# Substitutions in a nanobody against a hemerythrin-like protein

A glutamate on one helix of the target, a hemerythrin-like domain-containing protein from Bacillota, lay beneath the starting nanobody's CDR2 loop, hydrogen bonded to both its backbone and a serine side chain. Around it stretched a helical surface of acidic, aromatic and aliphatic residues.

Target sequence: MKYEMKEDYYTGIEFVDKEHAKLFSICNEAYELLTNEFIPDKYDYILSVVQELKDYTKYHFQHEEEYMVSIGYKRLLSQKVDHADFIEKMDSFDTSNIDENQKESLLELLNFLNDWLVGHIYMKDKLIGE

Starting nanobody: QVQLQESGGGLVQAGGSLRLSCAASGRLDSVFSIAWFRQTPGKEREFVAAIREFSGSTLYADSVKGRLTISRGNAKNTVSLQMNVLKPDDTAVYYCAAPEGVLVTSAAYWGQGTQVTVSS

This is the structural model for those sequences.
Amino acid sequence: MKYEMKEDYYTGIEFVDKEHAKLFSICNEAYELLTNEFIPDKYDYILSVVQELKDYTKYHFQHEEEYMVSIGYKRLLSQKVDHADFIEKMDSFDTSNIDENQKESLLELLNFLNDWLVGHIYMKDKLIGE
Amino acid sequence: QVQLQESGGGLVQAGGSLRLSCAASGRLDSVFSIAWFRQTPGKEREFVAAIREFSGSTLYADSVKGRLTISRGNAKNTVSLQMNVLKPDDTAVYYCAAPEGVLVTSAAYWGQGTQVTVSS
Repeated sequence: MKYEMKEDYYTGIEFVDKEHAKLFSICNEAYELLTNEFIPDKYDYILSVVQELKDYTKYHFQHEEEYMVSIGYKRLLSQKVDHADFIEKMDSFDTSNIDENQKESLLELLNFLNDWLVGHIYMKDKLIGE
Repeated sequence: QVQLQESGGGLVQAGGSLRLSCAASGRLDSVFSIAWFRQTPGKEREFVAAIREFSGSTLYADSVKGRLTISRGNAKNTVSLQMNVLKPDDTAVYYCAAPEGVLVTSAAYWGQGTQVTVSS
């Protein structure tokens, strides 16, 4: 797998950890689809995976923010800003016309999202479980 | 640990309709989508359609686009395949499947199958 849910990423909050693992799984599916030249006619499949990633990310952030409200988490606003910035980046990617150049751009976006997600987990999400 | 059970197969005239259902149970936390495959004698199982667990986004094989519709069923953890304008070429055993690997086309869990026969 390209994007690994490593032991250090676990927050100790069961639903958060499960949902993080799901996000990595969707990213890995997108990566495999983009890099496996033996999969023909990828356009509809790519659209399906990108849509799942967008929708699941929004759900995860909402669910995480609901949890933070329930425990009175002091850094909630900072988390909401980080979440909104990430969603804006996801939504800025144009999937209406995917070709070879856009496939490279999507791969770069996946690598960026993985790096952002890992950093966000370390810097923000693990503090929730403390 | 995932169990899948199909229903709704049968005999139908060309141009007719049929609705298949799949009920999933067991440990579903590793299931990211539910798919339908079909198989004619002497051939490998062929991907037909899939629906994403969360978004409900759908994927179809070119041979069935516009005629078959995959959707979530009325009952929890069920998926339906509405089959319209059926052709004799659609005759096959239809399997409900769930992937174990990364790709939705990489099924690891299979139902027992339900026969669909389309008469000319």

All structures and binding changes described here were computed, and none was measured. Residues are numbered sequentially along each chain, without an antibody numbering scheme. Each variant was built on and compared with the template, the best design up to that point.

## S55W/T105S

S55W/T105S made predicted binding much weaker. In CDR2, Ser55 had hydrogen bonded to the target's Glu52 and rested against Asp55, while Thr105 in CDR3 only grazed the target's Tyr45. The variant could not be placed reliably. An indole may be too bulky for the serine's niche, although the two substitutions were not separated.

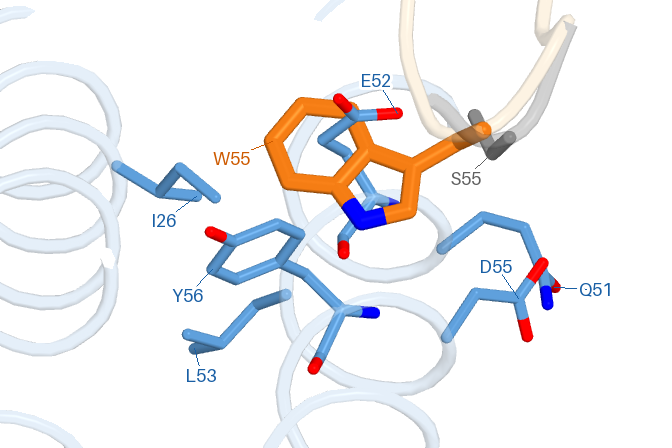
S55W laid onto the template's pose near target Gln51, Glu52, Asp55 and Tyr56, with the old side chain gray, the new one orange and target residues blue. In every panel, a dashed line is a polar contact in that particular model; the text goes by what most predictions agree on, which may be fewer bonds.

## R52K/S57D/V104Y

Predicted affinity fell sharply with R52K/S57D/V104Y. The binder's Arg52 had formed a salt bridge with target Glu29 and, like its neighbor Ser57, a hydrogen bond to target Ser48. Val104 in CDR3 had lain against target Tyr45. No dependable pose emerged, but lysine lacks arginine's broad hydrogen-bonding group, aspartate brings negative charge to an acidic surface, and tyrosine needs more room than valine.

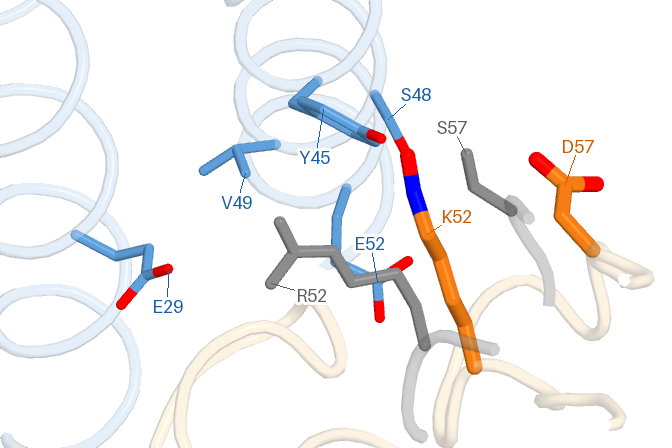
R52K and S57D beside target Glu29, Tyr45, Ser48, Val49 and Glu52.

## F32H/S55G/G56E

F32H/S55G/G56E was predicted to impair binding severely, and left the pose uncertain. Phe32 in CDR1 had leaned on the target's Lys22 and Ser25, where histidine would offer a more polar surface. In CDR2, glycine removed the Ser55 hydroxyl, and Glu56 put a carboxylate where the loop had brushed target Glu52, possibly causing repulsion.

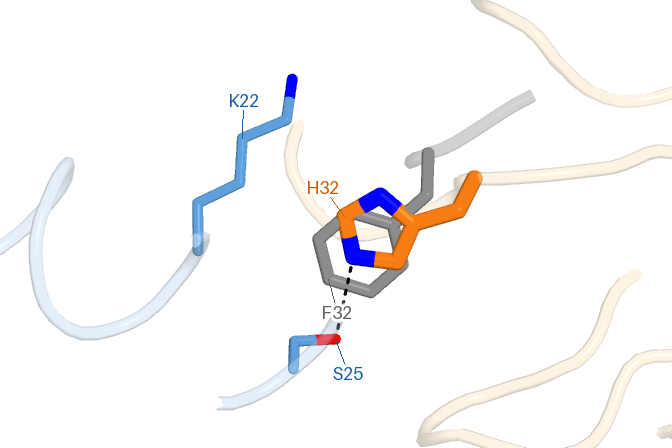
F32H beside target Lys22 and Ser25.

## R52Y/L59W

With R52Y/L59W, predicted affinity decreased. Tyrosine could not reproduce the binder's salt bridge to target Glu29, and tryptophan enlarged a CDR2 leucine that had fitted against target Asp44 and Tyr45. Lost charge or crowding might have been responsible, but the modelled complex was too uncertain to tell.

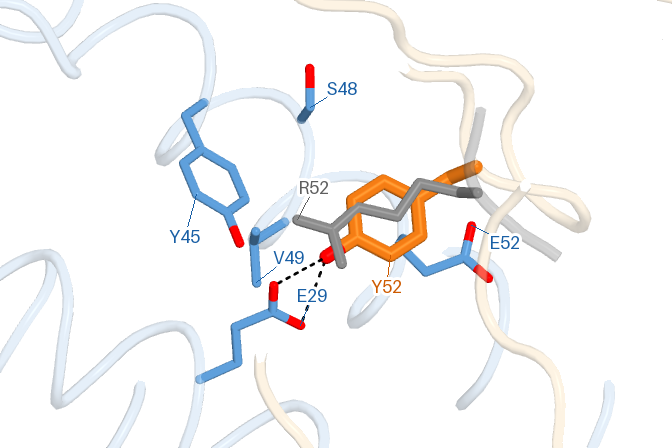
R52Y among target Glu29, Tyr45, Ser48, Val49 and Glu52.

## S55N

S55N alone caused a large drop in predicted affinity. Asparagine can also donate hydrogen bonds, but its amide is larger and reaches farther than a hydroxyl. Although no reliable pose was obtained, this single substitution suggested that the binder's approach to target Glu52 depended on serine's particular geometry.

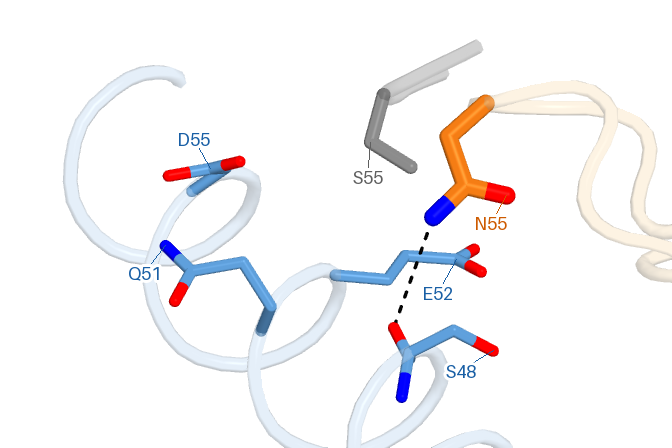
S55N near target Ser48, Gln51, Glu52 and Asp55.

## F54I/L59D

Predicted binding was far weaker for F54I/L59D, which had no convincing placement. The binder's Phe54 had spread across target Asp55, Tyr56 and Tyr59, a patch that a branched isoleucine would probably cover less well. At binder position 59, aspartate replaced nonpolar packing with a negative charge that could repel target Asp44.

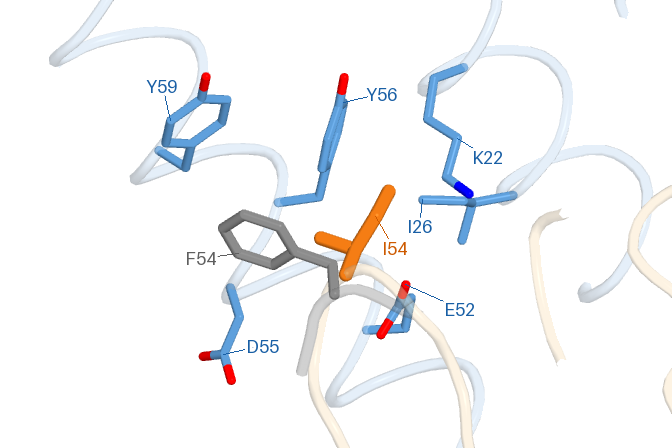
F54I superimposed on the template's pose near target Glu52, Asp55, Tyr56 and Tyr59.

## F32Y/F54G

F32Y/F54G lowered predicted affinity. It added a hydroxyl to the binder ring facing target Lys22 and Ser25, and deleted the one facing target Tyr56 and Tyr59. Lost aromatic packing was a plausible cause, though the pose was unresolved and neither substitution was tested alone.

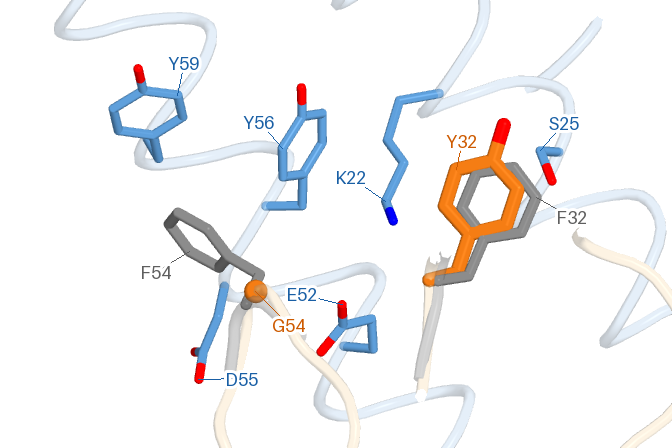
F54G and F32Y overlaid on the template's pose near target Lys22, Ser25, Glu52, Tyr56 and Tyr59.

## R52F/S55G

A steep fall in predicted affinity followed R52F/S55G. Together these substitutions stripped CDR2 of the charge that had paired with target Glu29 and the hydroxyl that had bonded to target Glu52. The new arrangement was not credibly defined, but neither replacement side chain is a good partner for a carboxylate.

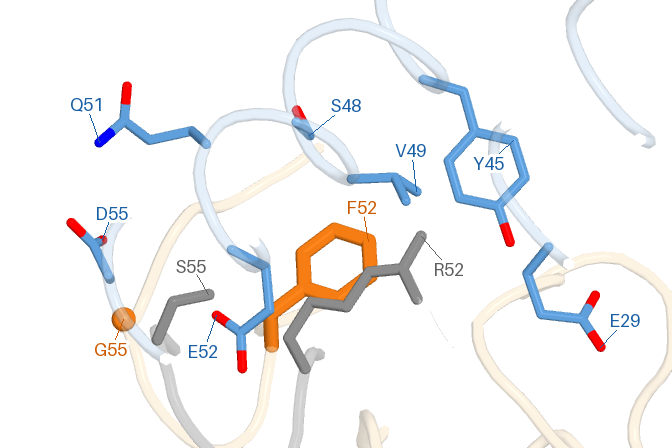
R52F and S55G beside target Glu29, Ser48, Glu52 and Asp55.

## F32Y/S55G/T58S

F32Y/S55G/T58S also weakened predicted binding greatly, with no settled pose. The binder's Thr58 had made only glancing contact with target Ser48, and Tyr32 preserved the ring that had faced target Lys22. Given the earlier S55N result, losing the Ser55 hydroxyl was a reasonable but unproven explanation.

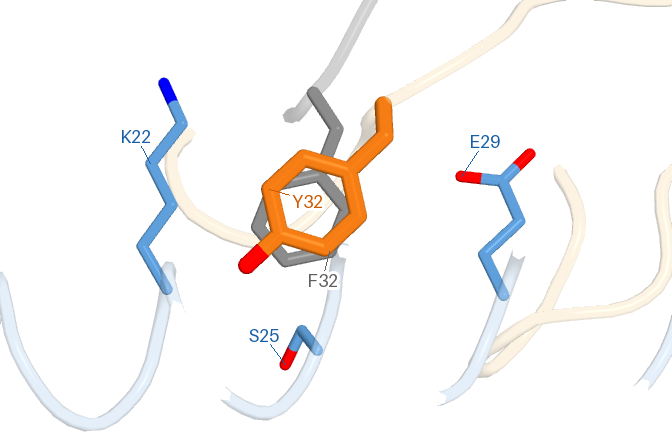
F32Y near target Lys22, Ser25 and Glu29.

## F32S/S55N/L59M

Predicted affinity decreased with F32S/S55N/L59M. Serine offered little surface to replace the binder's ring against target Lys22, while methionine kept a nonpolar chain at the position facing target Tyr45. The decline was milder than with S55N alone, a difference that the unreliable pose could not explain.

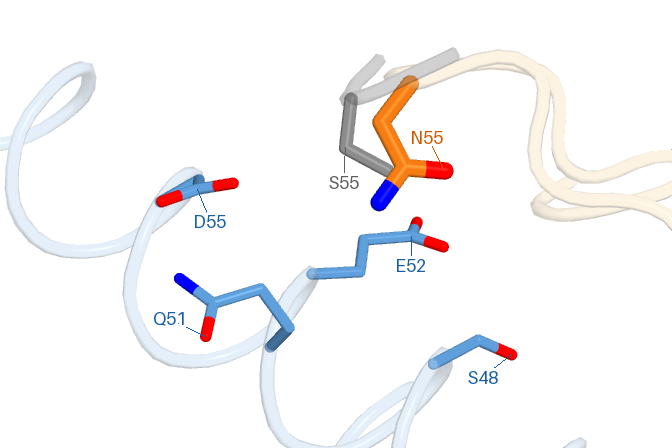
S55N beside target Ser48, Gln51, Glu52 and Asp55.

## F32D/R52H/S55N

F32D/R52H/S55N was predicted to impair binding heavily and gave no trustworthy arrangement. The binder's new aspartate might in principle have paired with target Lys22, but it sacrificed the ring's packing. Histidine, shorter than arginine and mostly neutral, was a poor prospect for bridging to target Glu29, and S55N had already been unfavorable alone.

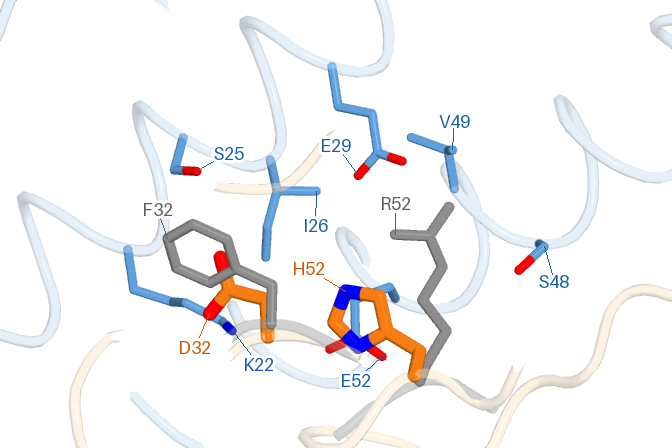
R52H and F32D laid onto the template's pose near target Lys22, Ser25, Glu29, Ser48 and Glu52.

## F32L/V104T

Predicted affinity rose sharply with F32L/V104T, which became the template. The binder's Leu32 kept the contacts with target Lys22 and Ser25 and also reached Ile26, suggesting that a flexible aliphatic chain fitted better than a flat ring. In CDR3, Thr104 rested on target Glu32, giving up valine's packing on Tyr45 and backbone hydrogen bonds to Glu29 and Tyr45.

Elsewhere in the binder, the Asp29 backbone bonded to target Lys22, Phe47 met target Tyr45, and Leu103 met target Leu33. Meanwhile, Phe54 and Ser55 lost their backbone bonds to target Glu52. The gain could not be assigned to either substitution alone.

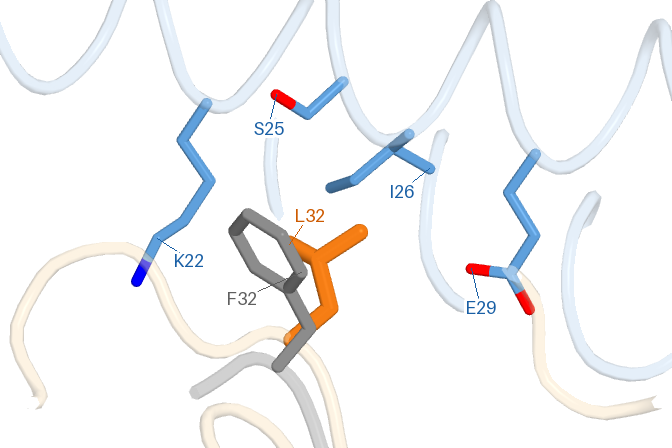
F32L against target Lys22, Ser25, Ile26 and Glu29.

## V102I

V102I increased predicted affinity and was carried forward. This CDR3 residue retained its backbone hydrogen bond to target Glu29, and the longer side chain now packed against target Tyr45. The extra methylene group probably added nonpolar contact while preserving valine's branched shape.

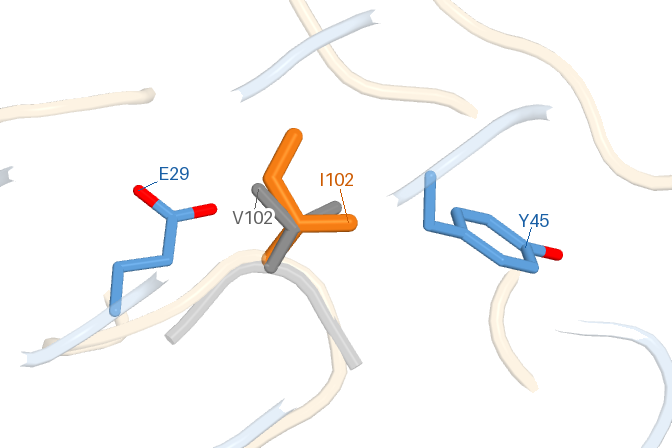
V102I beside target Glu29 and Tyr45.

## S30W/L32F/P99I

S30W/L32F/P99I made predicted binding much weaker, so the template was kept. In CDR1, Trp30 reached target Ala21, where serine had made no lasting contact. The restored Phe32 lay on target Ser25 and Glu29, abandoning leucine's contacts with Lys22 and Ile26. Position 99 in CDR3 had no persistent target contact before or after.

The binder's Arg52 gained a salt bridge with target Glu52 but lost its hydrogen bond to Ser48, and binder Phe47 left target Tyr45. The returning ring may have seated CDR1 less favorably.

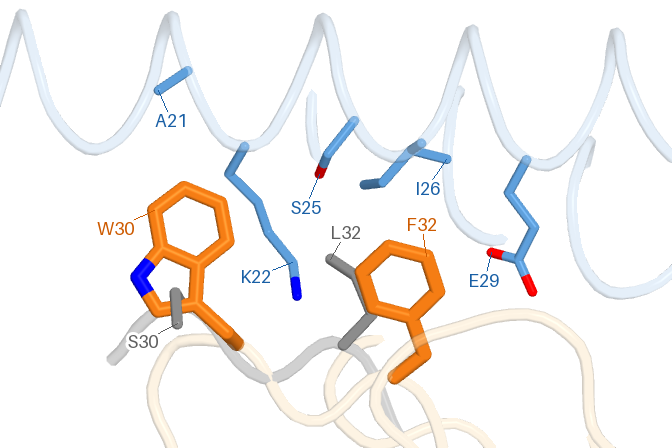
L32F and S30W near target Ala21, Lys22, Ser25, Ile26 and Glu29.

## S30W/P99I/T104L

Predicted binding was stronger with S30W/P99I/T104L, which became the template. The pose shifted, and the binder's Trp30 now lay against target Lys18 and Lys22, with a backbone hydrogen bond to the latter. Long lysine side chains offer a suitable surface for an indole. In CDR3, Thr104 had no longer held a stable contact, whereas Leu104 packed on target Tyr45 and bonded to it through the backbone. Ile99 still made no consistent target contact.

The backbones of binder Glu53 and Phe54 gained bonds to target Glu52, although binder Arg27 came near the like-charged target Lys18. Because S30W/P99I appeared in both this variant and the previous one, their opposite outcomes pointed to Leu32, Leu104 or both.

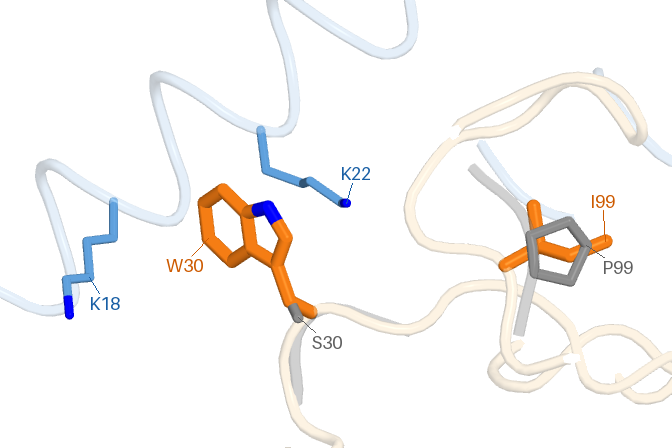
S30W and P99I with target Lys18 and Lys22, the old binder laid onto the new pose.

## What the target asks of a binder

The best design combined S30W/F32L/P99I/V102I/V104L. Its interface was modelled with confidence, and its predicted binding was far stronger than that of the starting nanobody.

Final nanobody: QVQLQESGGGLVQAGGSLRLSCAASGRLDWVLSIAWFRQTPGKEREFVAAIREFSGSTLYADSVKGRLTISRGNAKNTVSLQMNVLKPDDTAVYYCAAIEGILLTSAAYWGQGTQVTVSS

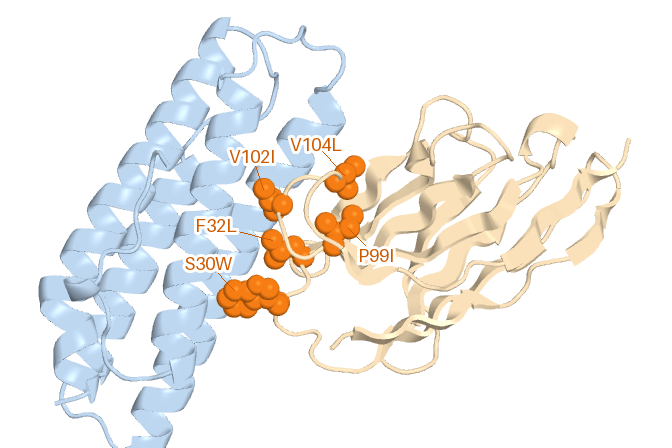
The final complex, with the target pale blue, the binder pale orange and side chains that differ from the start as orange spheres.

In CDR2, the predictions favor keeping Ser55 to hydrogen bond with target Glu52, Phe54 to cover target Tyr56 and Tyr59, and Leu59 to pack on target Asp44 and Tyr45. They also favor binder Arg52, which ended up bonded to target Ser48 and lying on Glu52, without its original salt bridge. Every variant altering these positions had lower predicted affinity, though only Ser55 was changed alone.

On either side, the predictions favor nonpolar packing. In CDR1, that means Leu32 against target Lys22 and Ile26, accompanied by Trp30 against the target's lysines. In CDR3, it means Ile102, which finally lay on target Ile26, Glu29, Val49 and Glu52, with Leu103 on target Leu33 and Leu104 on target Tyr45. The choices to avoid appear to be replacing Ser55, adding acidic side chains to CDR2, and placing a ring or a small polar residue at binder position 32.